Designing a minibinder against a DUF503 domain-containing protein

Target, a DUF503 domain-containing protein from Actinomycetota: MVTALTMHVAALDIDLHLPEARSLKAKRATVKAILEGARQRFRVAVAEVGFHDQWQRSRLGMAAVASTPGHVEEVLDEVERFVWSRPDIEIVAIDRRWLDGEG

Starting binder, 91 residues: SFNIDFAAYGLRSKDLSIEEFATYKILKHMNKAAQSGDKKKIREFFRLLEGFVEKIPEVKEIYEEFAKAGNIGEPEAADRFIRLTLEKLAQ

A model of the two together, with the target as the first chain:
């Protein structure tokens, strides 16, 4: 119990291609649905963090916090599955980054 | 080696369930990880598949066999898993 970490934070860095988007408005509608869907279902912090002005590209950040690393991983696994389930996007890359100072 | 022609399997999003198409997309990334020898990514993608293959019985059987073998992080095992799974999805 001594010195044990009590807060664990990790994020997904998600690089998306939207091959069917034909306008910035269409791209933003798809991105909003993903961000709101993840936030509502999994209670993660969400944002678009890159490619804001590109029709067919977006970079998303999604972060979870919990009292154990295993719980953080469970949440982010479900978030990833939610993103992978969308038929209207292609995933260029997804990377997980721990933000609590542990490697 | 480990070059898989995913297009040759003829799988299209309109012909697949949500779970099947997610599996297909993850297999592409798993193949890229196998080509780069990134065993950690191979295991992460394999773990992620568990939630999808629950709804794909014949793929679930393959998944469980490779999970029991315990060597999925090896690129050669990943390559075999990917090919067998693609064959089942294409049936």
């Amino acid at each position: 119990m001594v010195t044990a970490l009590t807060m664990h934070v990790a994020a997904l860095d998600i690089d998306l291609h939207l091959p069917e988007a034909r306008s910035l408005k269409a791209k933003r509608a798809t991105v909003k649905a993903i961000l709101e869907g993840a936030r509502q279902r999994f209670r993660v912090a969400v944002a678009e963090v890159g490619f804001h002005d590109q029709w067919q590209r977006s970079r998303l950040g999604m972060a979870a916090v919990a009292s154990t690393p295993g719980h953080v991983e469970e949440v982010l696994d479900e978030v990833e599955r939610f993103v992978w389930s969308r038929p209207d996007i292609e995933i260029v890359a997804i990377d997980r980054r721990w933000l609590d100072g542990e490697g | 080696s480990f070059n898989i022609d995913f297009a040759a399997y003829g799988l299209r999003s309109k012909d697949l369930s949500i779970e099947e198409f997610a599996t297909y997309k993850i297999l592409k990334h798993m193949n890229k990880a196998a080509q780069s020898g990134d065993k950690k990514k191979i295991r992460e993608f394999f773990r992620l598949l568990e939630g999808f293959v629950e709804k794909i019985p014949e793929v679930k059987e393959i998944y469980e066999e490779f999970a029991k073998a315990g060597n999925i992080g090896e690129p050669e095992a990943a390559d075999r898993f990917i090919r067998l799974t693609l064959e089942k999805l294409a049936q």

The target site spans a helix bearing Glu73, Asp77, Glu80, Arg81, Trp84 and Ser85, a loop containing Arg86 and Pro87, and a strand including Ile91 through Arg96. The binder meets it with helices 1 and 2. All structures and binding changes here are computed, not measured. Each variant is built from and compared with the running best, initially the starting binder.

1. What does F52K do in binder helix 2? Prediction: Binding is much weaker. Phe52 rests against target Arg81 and Trp84, whereas the lysine variant has no reliable pose. Replacing an aromatic ring with a positive charge beside an arginine probably costs packing and adds repulsion.

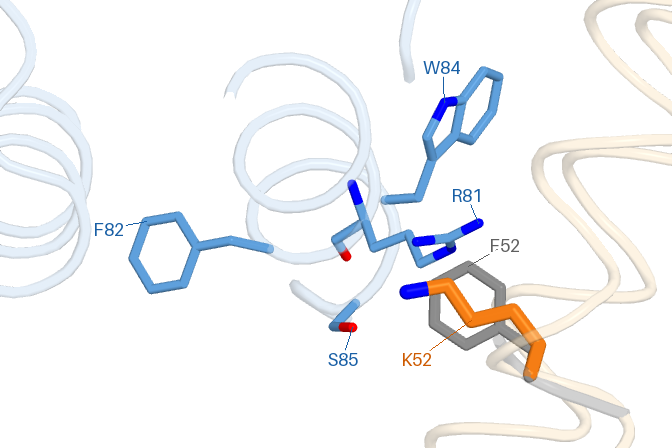
F52K overlaid on the earlier pose, with the old side chain gray, the new one orange and target residues, including Arg81 and Trp84, blue. Each close-up shows one of several predicted models, with close polar atoms joined by dashes; a bond that most other predictions lack is treated as absent in the text.

2. How does I26R/L48N, one mutation in each helix, fare? Prediction: The pair greatly destabilizes the complex. Both original residues touch target Trp84, and Leu48 also meets Glu80. Polar replacements plausibly strip the tryptophan of hydrophobic cover, though the new arrangement is uncertain and neither mutation is isolated.

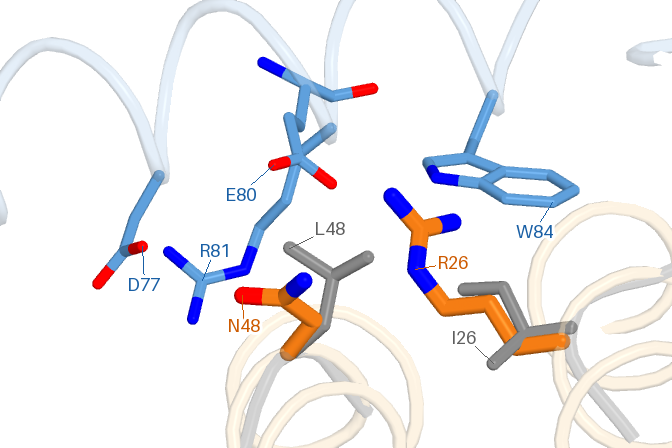
I26R/L48N on the earlier pose, near target Asp77, Glu80, Arg81 and Trp84.

3. What follows from H29F in helix 1? Prediction: Binding weakens sharply. His29 lies against target Trp84 and Ile91 and hydrogen-bonds to the Ile91 backbone. The variant cannot be placed confidently, perhaps because phenylalanine supplies a ring without the nitrogen that bond needs.

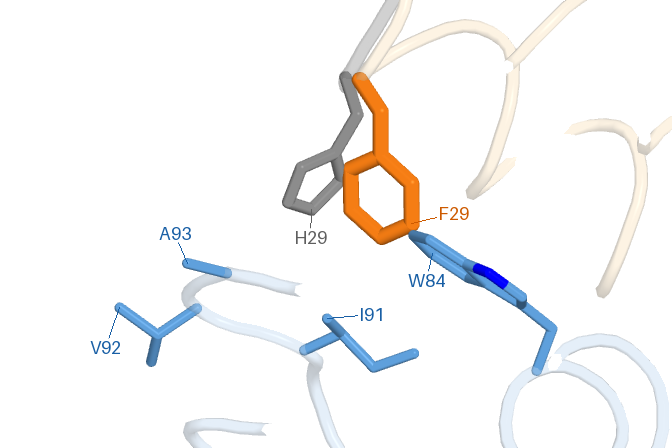
H29F on the earlier pose, near target Trp84 and Ile91.

4. What is the effect of A22V in helix 1? Prediction: The complex is far less stable. Ala22 sits against target Trp84, and no dependable pose emerges with valine. The space may be too tight for a branched side chain.

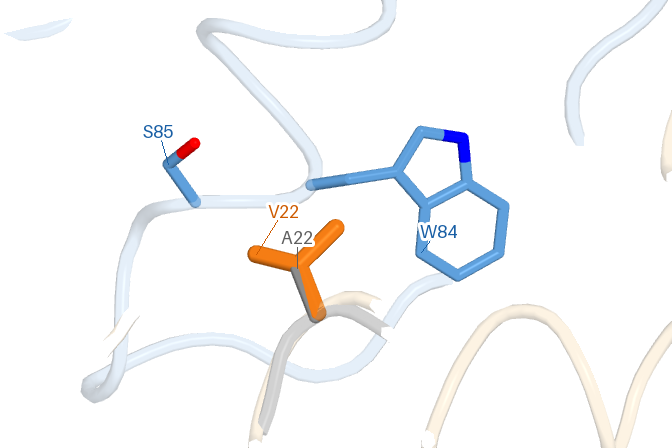
A22V on the earlier pose, beside target Trp84 and Ser85.

5. How does G51Q in helix 2 compare? Prediction: Binding is weaker. Gly51 only grazes target Arg81, and glutamine's placement is uncertain, so the contacts do not explain the loss.

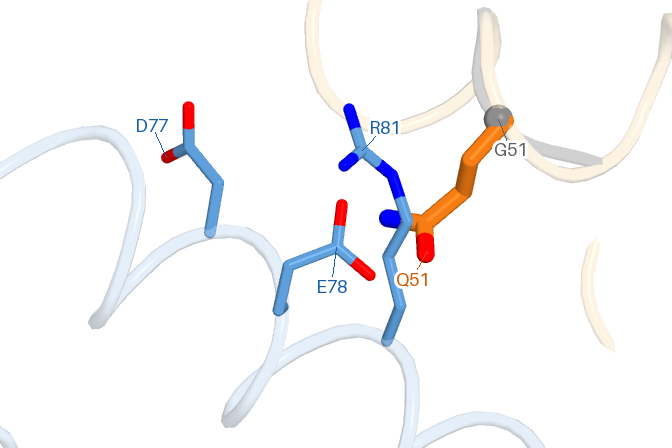
G51Q on the earlier pose, near target Asp77, Glu78 and Arg81.

6. What does the charge reversal K32E do in helix 1? Prediction: It strongly destabilizes the complex. Lys32 has no consistent target partner, and the variant has no reliable pose. Contacts offer no explanation, although longer-range repulsion from the target's acidic residues is possible.

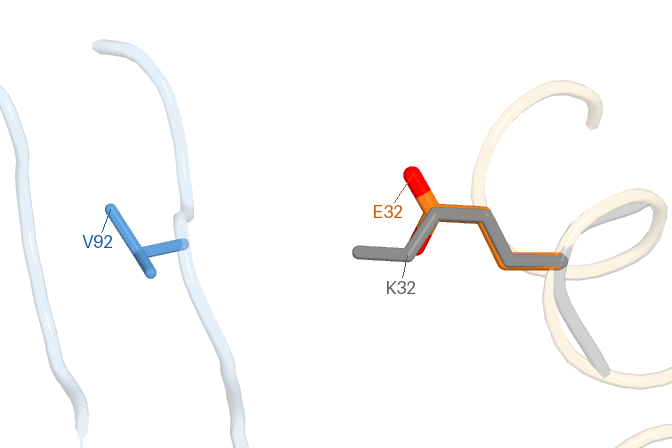
K32E on the earlier pose, near target Val92.

7. What happens with K41W in helix 2? Prediction: Binding weakens. Lys41 forms a salt bridge with target Asp95 and a hydrogen bond to the Ile94 backbone. Tryptophan's position is unresolved, but it cannot supply the charge pairing, a likely source of the loss.

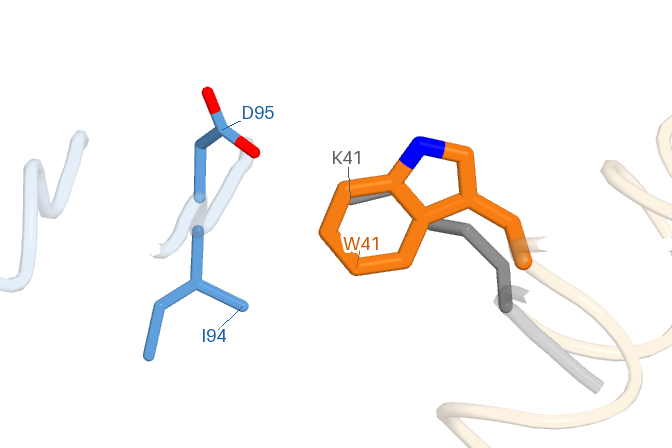
K41W beside target Ile94 and Asp95.

8. Where does A22H/R47Q rank? Prediction: Binding is far weaker. Histidine may crowd target Trp84, as suspected for valine, while glutamine in helix 2 removes Arg47's salt bridge to target Asp77. Either or both could account for the lack of a convincing pose.

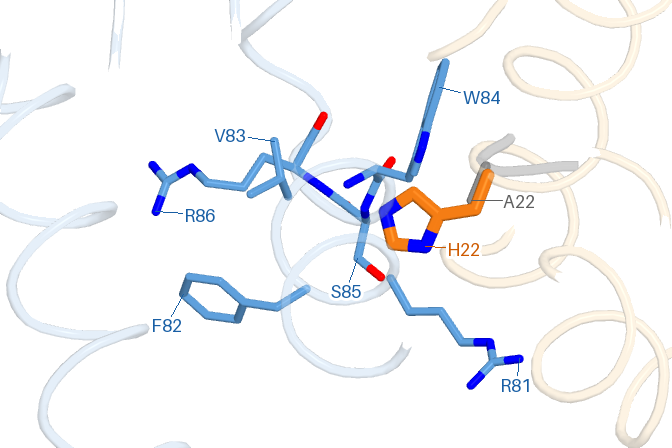
A22H on the earlier pose, with target Arg81 through Arg86.

9. What does F21M do in helix 1? Prediction: Binding is much stronger. Methionine keeps phenylalanine's contact with target Pro87, and elsewhere binder Phe45 now settles against target Trp84. A flexible side chain may fit the loop better and let the binder seat more snugly. F21M is carried forward.

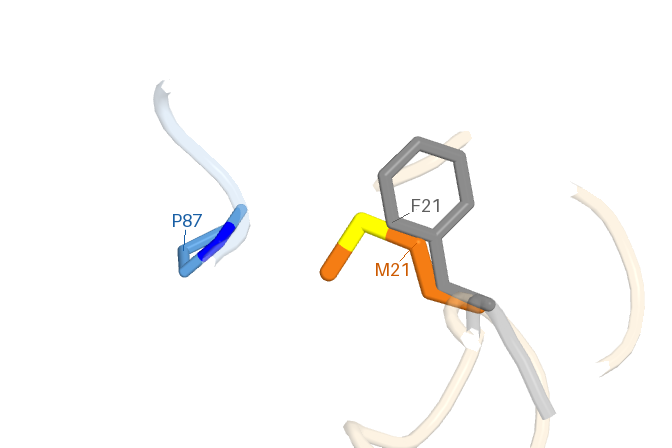
F21M beside target Pro87.

10. How does K25Q in helix 1 fare? Prediction: The complex is greatly destabilized. Lys25 lies along target Trp84 and hydrogen-bonds to the backbones of Trp84 and Arg86, while the variant's pose is uncertain. Lysine's long chain and charged tip probably suit the carbonyls at this helix end better than shorter, neutral glutamine.

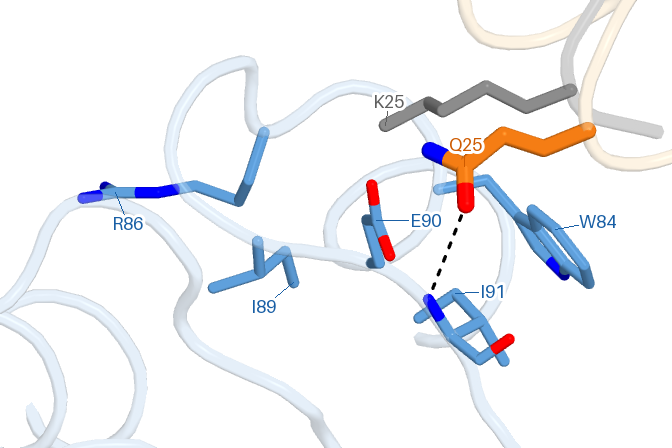
K25Q near target Trp84, Arg86 and Ile89.

11. What comes of F45H in helix 2? Prediction: It stabilizes the complex. Histidine retains the contact with target Trp84, and binder Leu48 gains one with target Asp77. The smaller ring may allow a favorable shift of the helix. This variant becomes the running best.

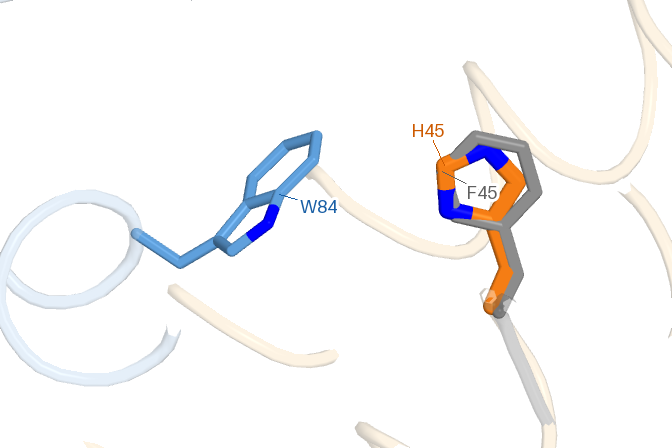
F45H beside target Trp84.

12. What do the charge reversals R12E/E44R do? Prediction: Binding is stronger. Binder position 12, in a loop, has no lasting target contact before or after. In helix 2, Glu44 also had none, but Arg44 forms a salt bridge with target Glu80, hydrogen-bonds to the Ile94 backbone and lies against Arg96 despite their like charges. Binder Lys41 loses its own bond to Ile94. The contacts point toward Arg44, though this pair does not isolate it. Both mutations are kept.

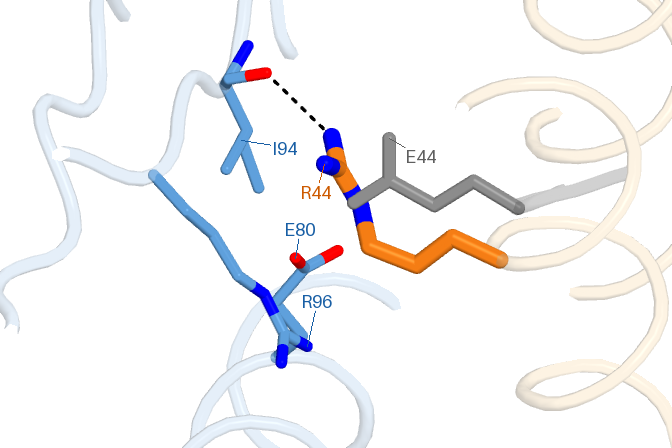
E44R with target Glu80, Ile94 and Arg96.

13. What is the effect of F52T? Prediction: Binding is far weaker. In the running best, Phe52 touches target Arg81, Trp84 and Ser85, and threonine leaves no trustworthy pose. Since neutral threonine and charged lysine both fare poorly, loss of the broad hydrophobic ring is the likely common cause.

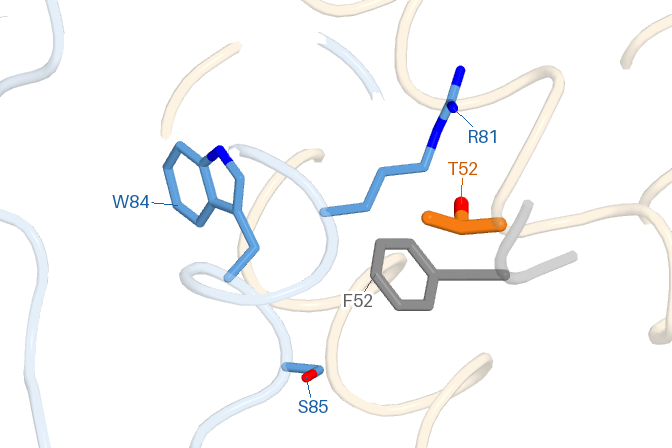
F52T with target Arg81, Trp84 and Ser85.

14. How does H45F/G51I in helix 2 compare? Prediction: The complex is more stable. His45 by now only brushes target Trp84, and the restored phenylalanine lightly touches Glu80, Trp84 and Ile94. Ile51 presses against target Arg81, which glycine hardly reached. A hydrophobic partner may suit that arginine's carbon chain better than glutamine does, but neither mutation can be credited alone. Both enter the running best.

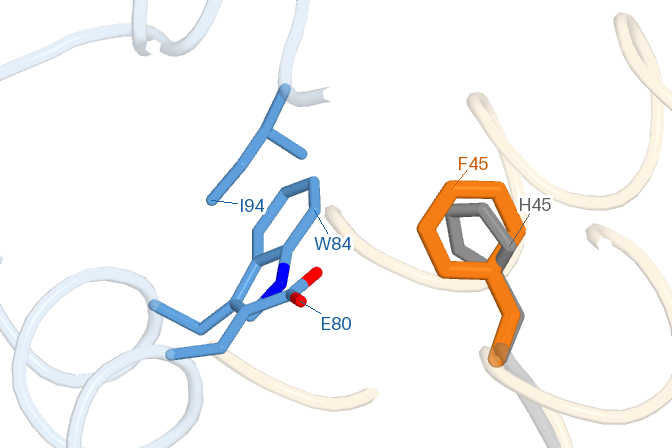
H45F near target Glu80, Trp84 and Ile94.

15. What happens with K25L/R47N? Prediction: Binding weakens greatly. Leucine cannot make Lys25's hydrogen bonds to the target backbone, and asparagine cannot replace Arg47's salt bridges, now with target Glu73 and Asp77. No reliable pose remains, and both losses may contribute.

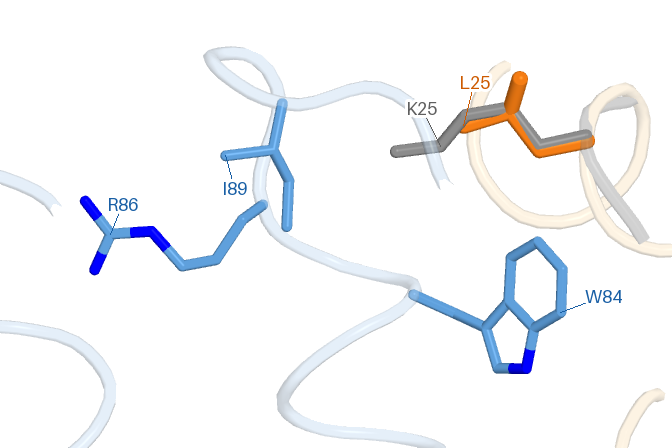
K25L on the earlier pose, near target Trp84, Arg86 and Ile89.

16. Where does I26Y/R44Y rank? Prediction: It strongly destabilizes the complex. Tyrosine may be too bulky where Ile26 meets target Trp84, and at binder position 44 it removes the charge paired with target Glu80. The new geometry is uncertain, and the effects cannot be separated.

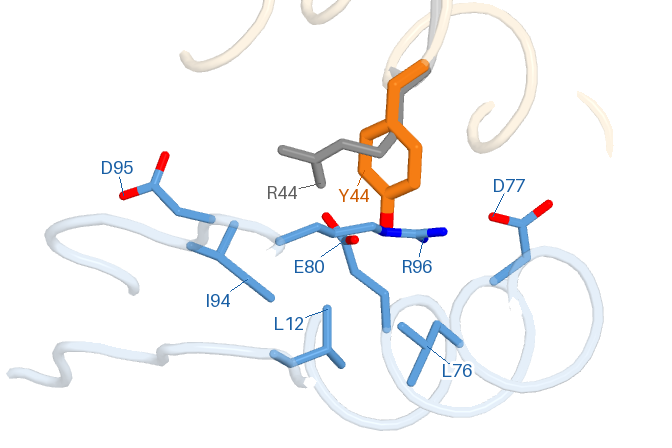
R44Y on the earlier pose, near target Glu80, Ile94 and Arg96.

17. What does R44K do? Prediction: Binding is much weaker. Lysine lies against target Glu80 and keeps that salt bridge, but loses the Ile94 backbone bond and the contact with Arg96. Charge alone therefore seems insufficient, and arginine's longer reach and branched tip probably let it link the target's helix and strand.

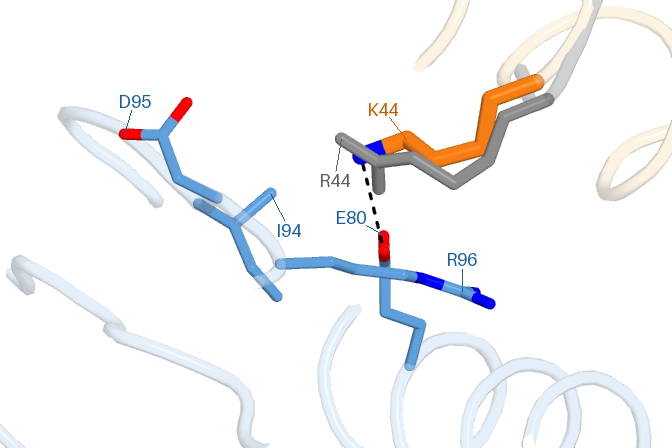
R44K with target Glu80, Ile94, Asp95 and Arg96.

The best design overall is variant 14, with far stronger predicted binding than the start. It carries R12E/F21M/E44R/G51I, with position 45 back at phenylalanine.

Final binder: SFNIDFAAYGLESKDLSIEEMATYKILKHMNKAAQSGDKKKIRRFFRLLEIFVEKIPEVKEIYEEFAKAGNIGEPEAADRFIRLTLEKLAQ

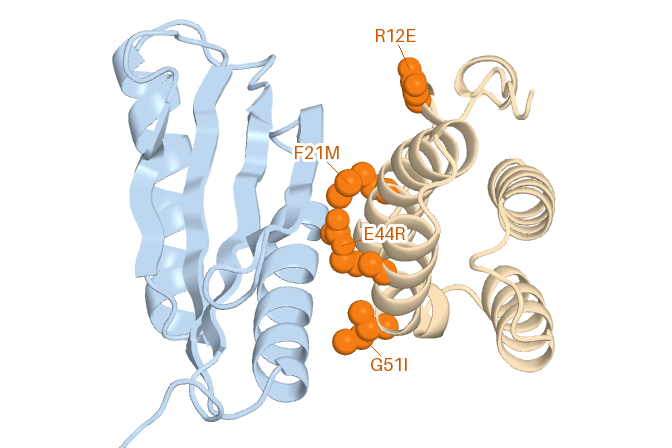
The final complex, with the target pale blue, the binder pale orange and side chains that differ from the start as orange spheres.

The predictions favor a binder that covers target Trp84 and Arg81 with hydrophobic side chains. Binder Ile26 meets the tryptophan, while Leu48, Ile51 and the ring of Phe52 gather around the arginine. Beside target Pro87, flexible Met21 is preferred to phenylalanine, and binder position 22 appears best kept small. Position 45 accepts either phenylalanine or histidine.

Around this patch, the predictions favor hydrogen bonds to the target backbone from binder Lys25, His29 and Arg44. They also favor positive charges facing the target's acids: Lys41 at Asp95, Arg44 at Glu80 and probably Arg47 at Glu73 and Asp77, although positions 47, 26 and 48 are changed only in pairs. The changes to avoid in the binder are added bulk at 22, polar replacements in the hydrophobic patch, glutamate at 32, and seemingly conservative swaps that sacrifice a hydrogen bond to the target backbone.